Shaping a minibinder against a Pectobacterium Hha/YmoA protein

Our starting design is a 93-residue minibinder that rests its second and third helices, and the loop after them, against a largely helical target: an Hha/YmoA family nucleoid-associated regulatory protein from Pectobacterium.

The target sequence is: MDFKEKKEMHLYRLRKCSSRDTLEKVIEVGESKYSNEDLQAFNSAADHRLAEIIMGRRYDTIPPAVWTFVR

The starting binder is: MSEEELKELVEKIDKILEKLKKKYKKERRLLTFLLSFKEDTKEEAKKEGITKEELLKYVLEYAKGMGKFRKFNLKVFKKASKEFIEAIKKALK

The predicted pose of the binder on its target:
């Protein structure tokens, strides 16, 4: 399973989080659960979901300008 | 961008990342960024009607935005981003 497929699997699960507080708790658990390439994909999906929560919409690919608003 | 140009670019992008993964293997947060950067660049390159100039703008803006989002070691982040961007510029010639 390549990086994109792993990221998409993690993002599907992370999309159950609708608030930043919930997402941060799930990220903390996931960071201790995953390792190596799976952790890299998880962290990428977590960044993606955080951007979605802050912007209030879902994206297939986060537009580059959105990252300037995600703090 | 032509179908032939896109295929060559995608292959070059994969090769660029493999070199960077080896060079930065101990920089875990940077590797997450580089993997994301590569995959998002490849997906952007596949968009219908995208020009080489538009793709380069995307790559430059991506690195700028991610630098503000992530609290990386700025020197390492800037170096790795520059290496990826310059390799993309070369591949687009």

Every structure and every effect on binding here is computed, and none is measured.

On the binder's second helix, T32 lies against target N43 and S44, S36 hydrogen-bonds to S44, L35 and E39 meet F3, and E43 forms a salt bridge with K4. From the third helix, Y58 and Y62 cover target P64, and M66 meets W67. In the loop, binder F69 settles against target D47, L50, W67 and V70, while R70 pairs with D47.

We begin with T32R, and honestly, the prediction looks like a step backward. Threonine fits against target N43 and S44 on the second helix, whereas with arginine the binder cannot be placed reliably. A long, charged side chain may simply be too much for that space.

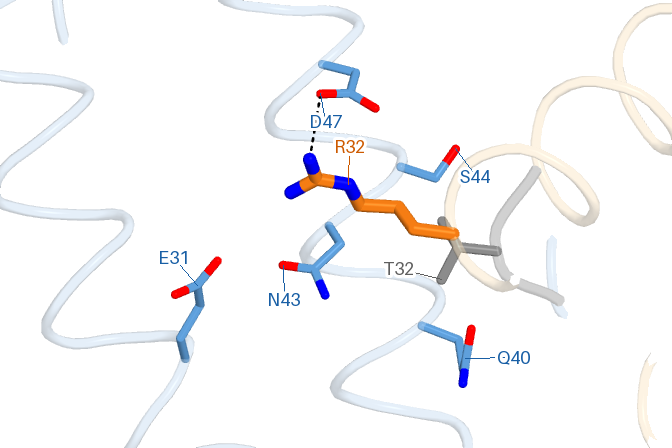
T32R near target N43 and S44, with the old side chain gray, the new one orange and target residues blue. Each close-up shows one of several predicted models, with close polar atoms joined by dashes; the text counts only contacts that most of the models share.

In our computational screen, S36E is predicted to weaken binding. One helical turn along, serine makes a hydrogen bond to target S44, and glutamate leaves the docking uncertain. Plausibly, this close approach suits a short hydroxyl group better than a longer acid.

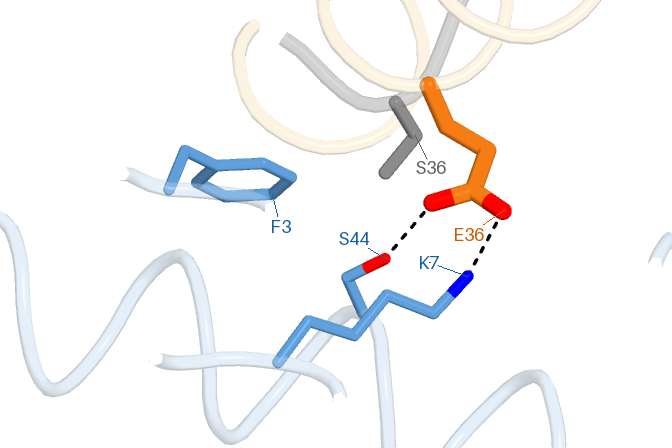
S36E with target F3, K7 and S44.

The predicted affinity conferred by Y58D trails that of the running best. The tyrosine on the third helix lies against target P64, and with aspartate no dependable arrangement emerges. Aromatic rings pack well on proline, so the loss of that broad face is a likely cause.

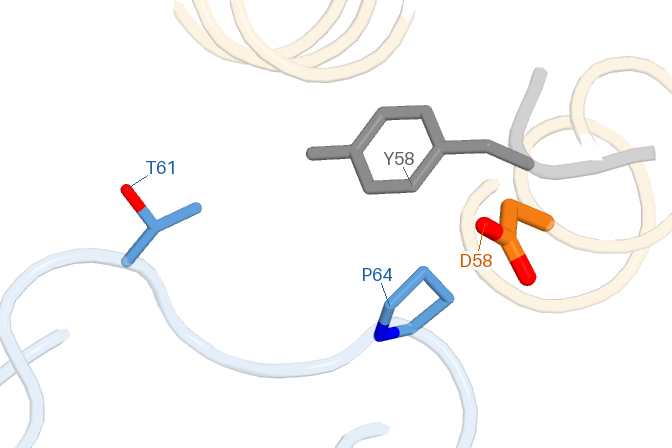
Y58D beside target T61 and P64.

Introduced into this binder, E61D is predicted to be neutral for binding. Both acids only graze target P64 from the third helix, so shortening the side chain seems to give up little.

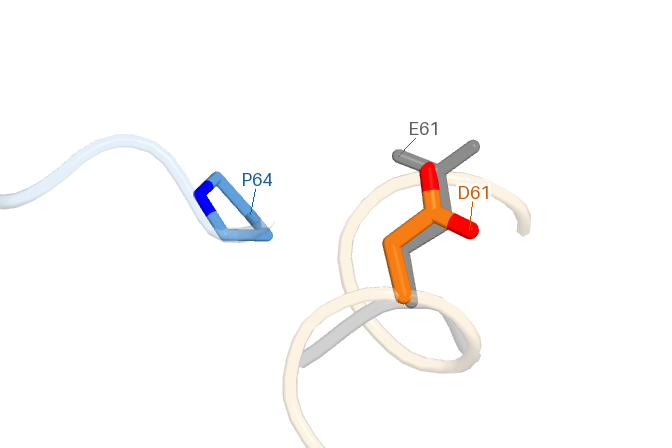
E61D beside target P64.

In the F69L variant, the binder's modelled hold on the target is weaker. The loop phenylalanine spans target D47, L50, W67 and V70, and leucine yields no trustworthy placement. Being hydrophobic is apparently not enough here; the ring's size and flat shape probably matter.

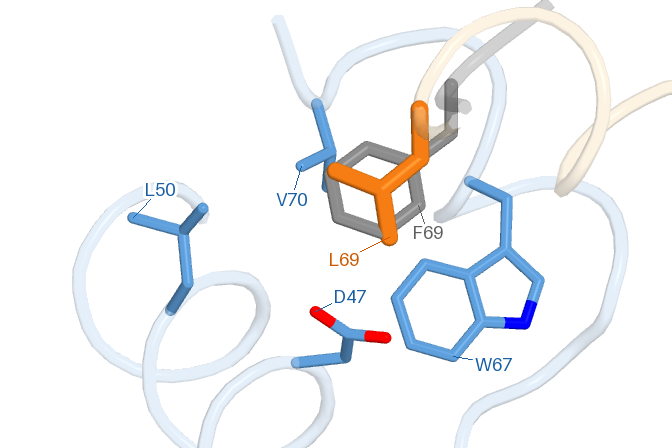
F69L among target D47, L50, W67 and V70.

For G65I, the computed outcome is a less stable complex. This glycine on the third helix sits just within reach of target P64, W67 and T68. With isoleucine the binder's position becomes doubtful, perhaps because a bulky, branched side chain pushes the surfaces apart.

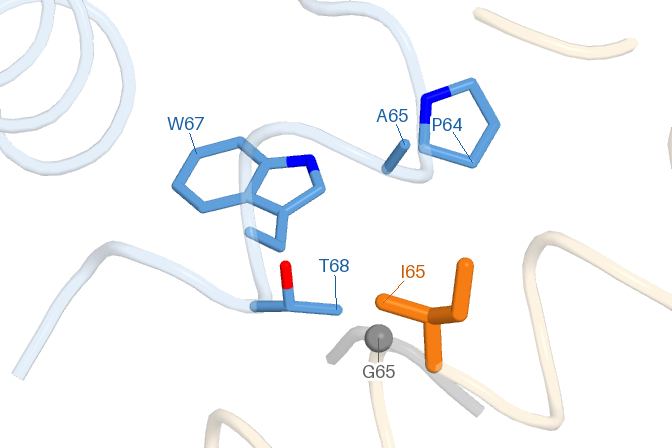
G65I facing target P64, W67 and T68.

Honestly, E61H looks like a wash in the prediction. Histidine makes fuller contact with target P64 than glutamate does, and binder Y62 now reaches W67. An added contact, then, need not mean a better design, and we keep the starting sequence.

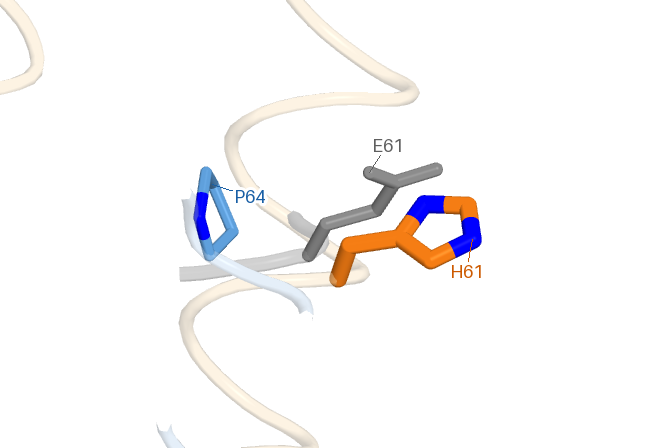
E61H next to target P64.

Our screen predicts that G65A strengthens binding by a wide margin. Like glycine, alanine only brushes target P64, W67 and T68, but the binder shifts, bringing its Y62 onto W67 and taking its F69 off D47. Those contacts hardly explain so large a gain. Alanine favors a helix more than glycine does, and may steady this one without the crowding suspected for isoleucine. This variant becomes the running best.

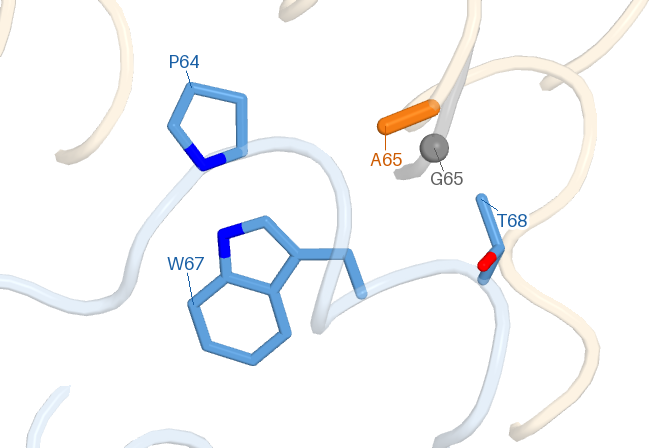
G65A with target P64, W67 and T68.

With R28N, the predicted affinity exceeds that of the running best. On the second helix, arginine only skims target L39, while asparagine rests against it. The binder moves again: its L31 meets target Q40, its F69 regains D47, its Y62 leaves W67, and its K46 approaches the like-charged K4. The shorter side chain may allow closer seating, though the cause is hard to isolate amid this movement. We carry R28N forward with G65A.

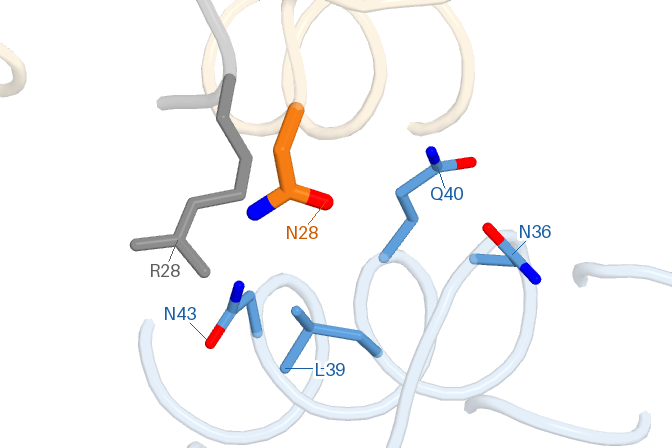
R28N near target L39, Q40 and N43.

Introduced into this design, R70I is a large predicted setback. The loop arginine forms a salt bridge with target D47, whereas isoleucine finds no lasting partner. Binder R29 takes up D47 instead, and E39 loses touch with target K4. The substitute bridge seemingly cannot compensate, which suggests that positive charge from the loop itself matters.

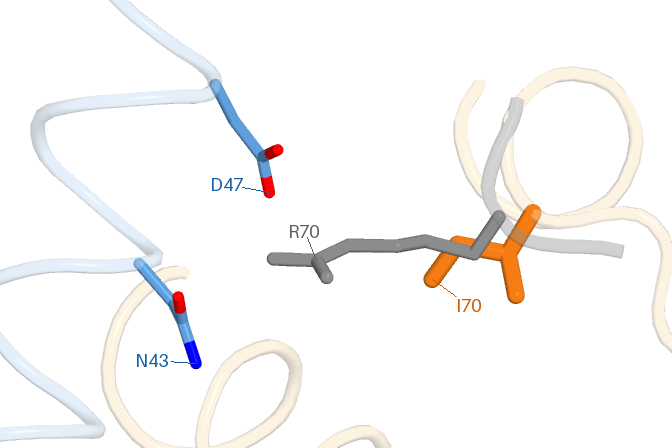
R70I with target N43 and D47.

In the T32N variant, the hold on the target is predicted to be weaker. Asparagine trades threonine's contacts with target N43 and S44 for L39, and the binder shifts. Salt bridges appear from binder R29 to target E31 and from D40 to K7, but binder N28, L31 and L35 come away from L39, Q40 and F3, respectively. Taken with T32R, this suggests that threonine's compact, branched shape helps seat the helix.

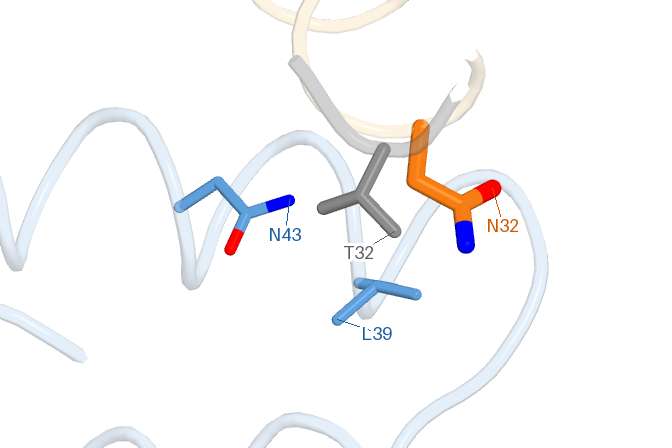
T32N near target L39 and N43, with the old binder laid onto the new pose.

The computed outcome of K71R is a more stable complex. The loop lysine has no persistent contact, but arginine forms a salt bridge with target D47 and lies along L50, V70 and the target's own R71. Binder F33 and Y62 also reach target W67 as M66 leaves it, and R29 pairs with E31, although N28 loses L39. Arginine's broad, flat tip can both pair and pack, which may outweigh its nearness to positively charged target R20. K71R joins the running best.

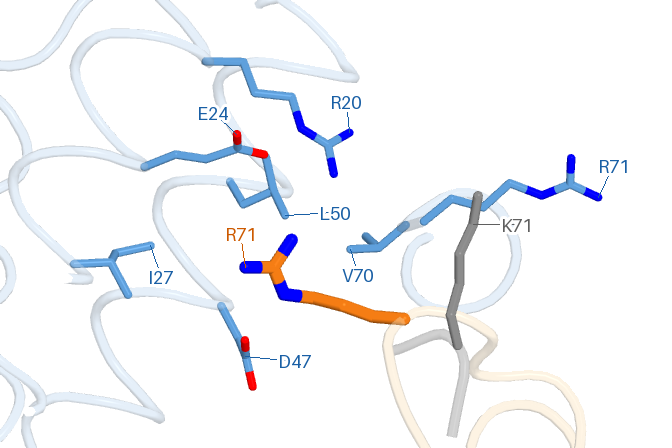
K71R among target R20, D47, L50, V70 and R71, with the old binder laid onto the new pose.

Honestly, the F69Y prediction looks like a long step backward. Tyrosine keeps phenylalanine's contacts with target W67 and V70 and even adds a hydrogen bond to D47. Yet binder F33 and Y62 both lose W67, with M66 returning there, and R29 loses E31. The extra hydroxyl may disturb the surrounding fit by more than its bond is worth.

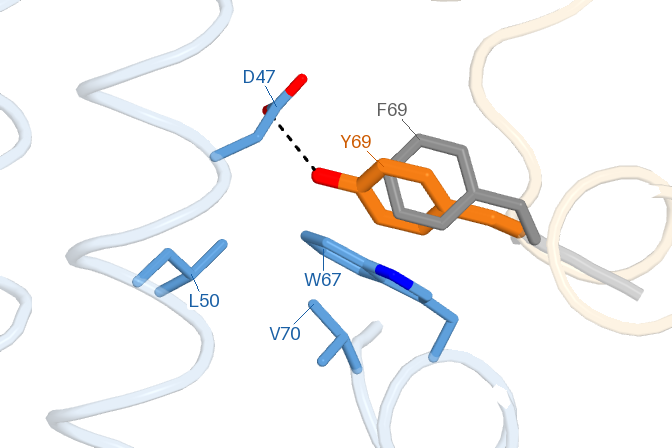
F69Y with target D47, L50, W67 and V70.

In the screen, L31R is predicted to leave binding about the same. Leucine on the second helix leans on target Q40, and arginine merely brushes it. That contact appears to contribute little, and leucine stays.

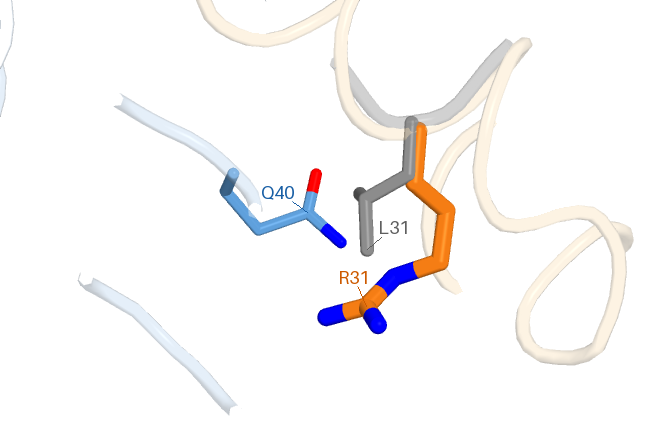
L31R beside target Q40.

The affinity expected from R71E falls below that of the running best. Glutamate in the binder's loop forms a salt bridge with target R71, but gives up arginine's bridge to D47 and its packing on L50 and V70. One new charge pair appears a poor exchange for that wider set of interactions.

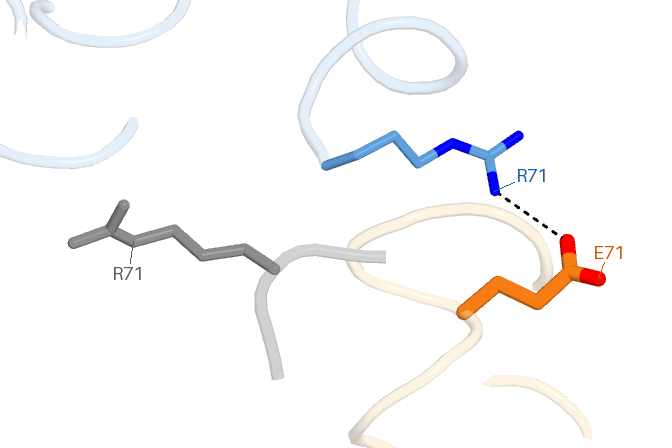
Binder R71E beside target R71, with the old binder laid onto the new pose.

Introduced into the running best, S36T is a predicted improvement. Threonine preserves serine's hydrogen bond to target S44, and binder Y62 gains a hydrogen bond to W67. The added methyl may fill space or steady the hydroxyl, without glutamate's length and charge. We keep this change.

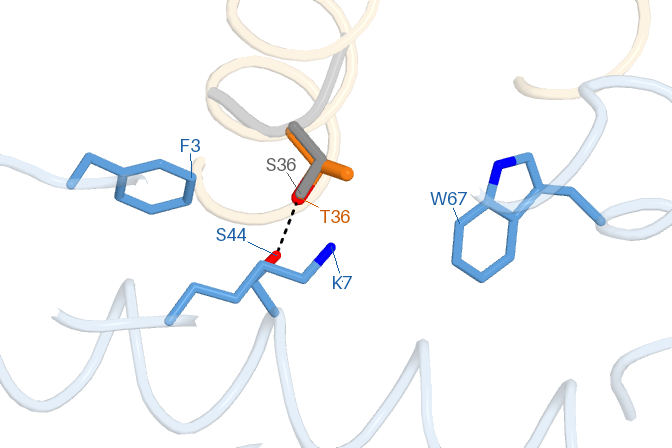
S36T with target F3, K7, S44 and W67.

The best design overall combines R28N/S36T/G65A/K71R. It is predicted to bind far better than the starting design, and its interface is modelled with confidence.

Its sequence is: MSEEELKELVEKIDKILEKLKKKYKKENRLLTFLLTFKEDTKEEAKKEGITKEELLKYVLEYAKAMGKFRRFNLKVFKKASKEFIEAIKKALK

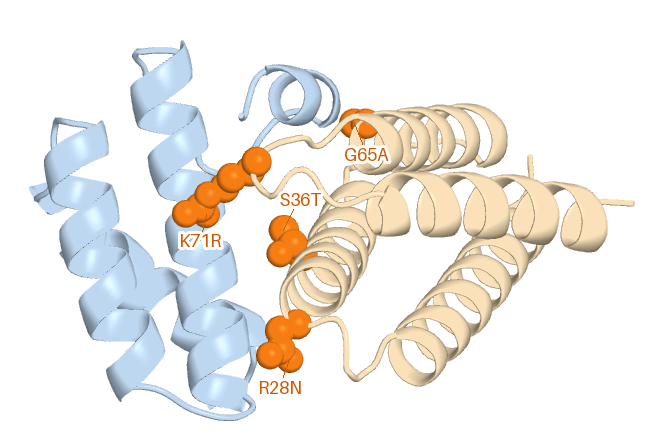
The whole final complex, with the target pale blue, the binder pale orange and side chains that differ from the start as orange spheres.

So what does this target want from a binder? Against target Q40, N43 and S44, the predictions favor compact hydroxyl-bearing side chains, with threonine at binder positions 32 and 36, and they prefer asparagine to arginine at nearby position 28. Around target P64, W67 and V70, they favor aromatic packing, notably from binder Y58 and F69, accompanied by F33 and Y62, with a small alanine at 65. Near target D47 and L50, they favor arginine at binder positions 70 and 71. In the final model, 71 supplies the salt bridge to D47, while 70 lies against target R71. The binder's contacts from L35, E39 and E43 to target F3 and K4 complete the interface, though no variant tests them.

Binder positions 31 and 61 tolerate the changes tried. The predictions argue against arginine or asparagine at 32, acids at 36, 58 or 71, isoleucine at 65 or 70, and either leucine or tyrosine at 69. Across these sites they seem to favor a side chain that fits its surroundings over one that merely adds a hydrogen bond or salt bridge.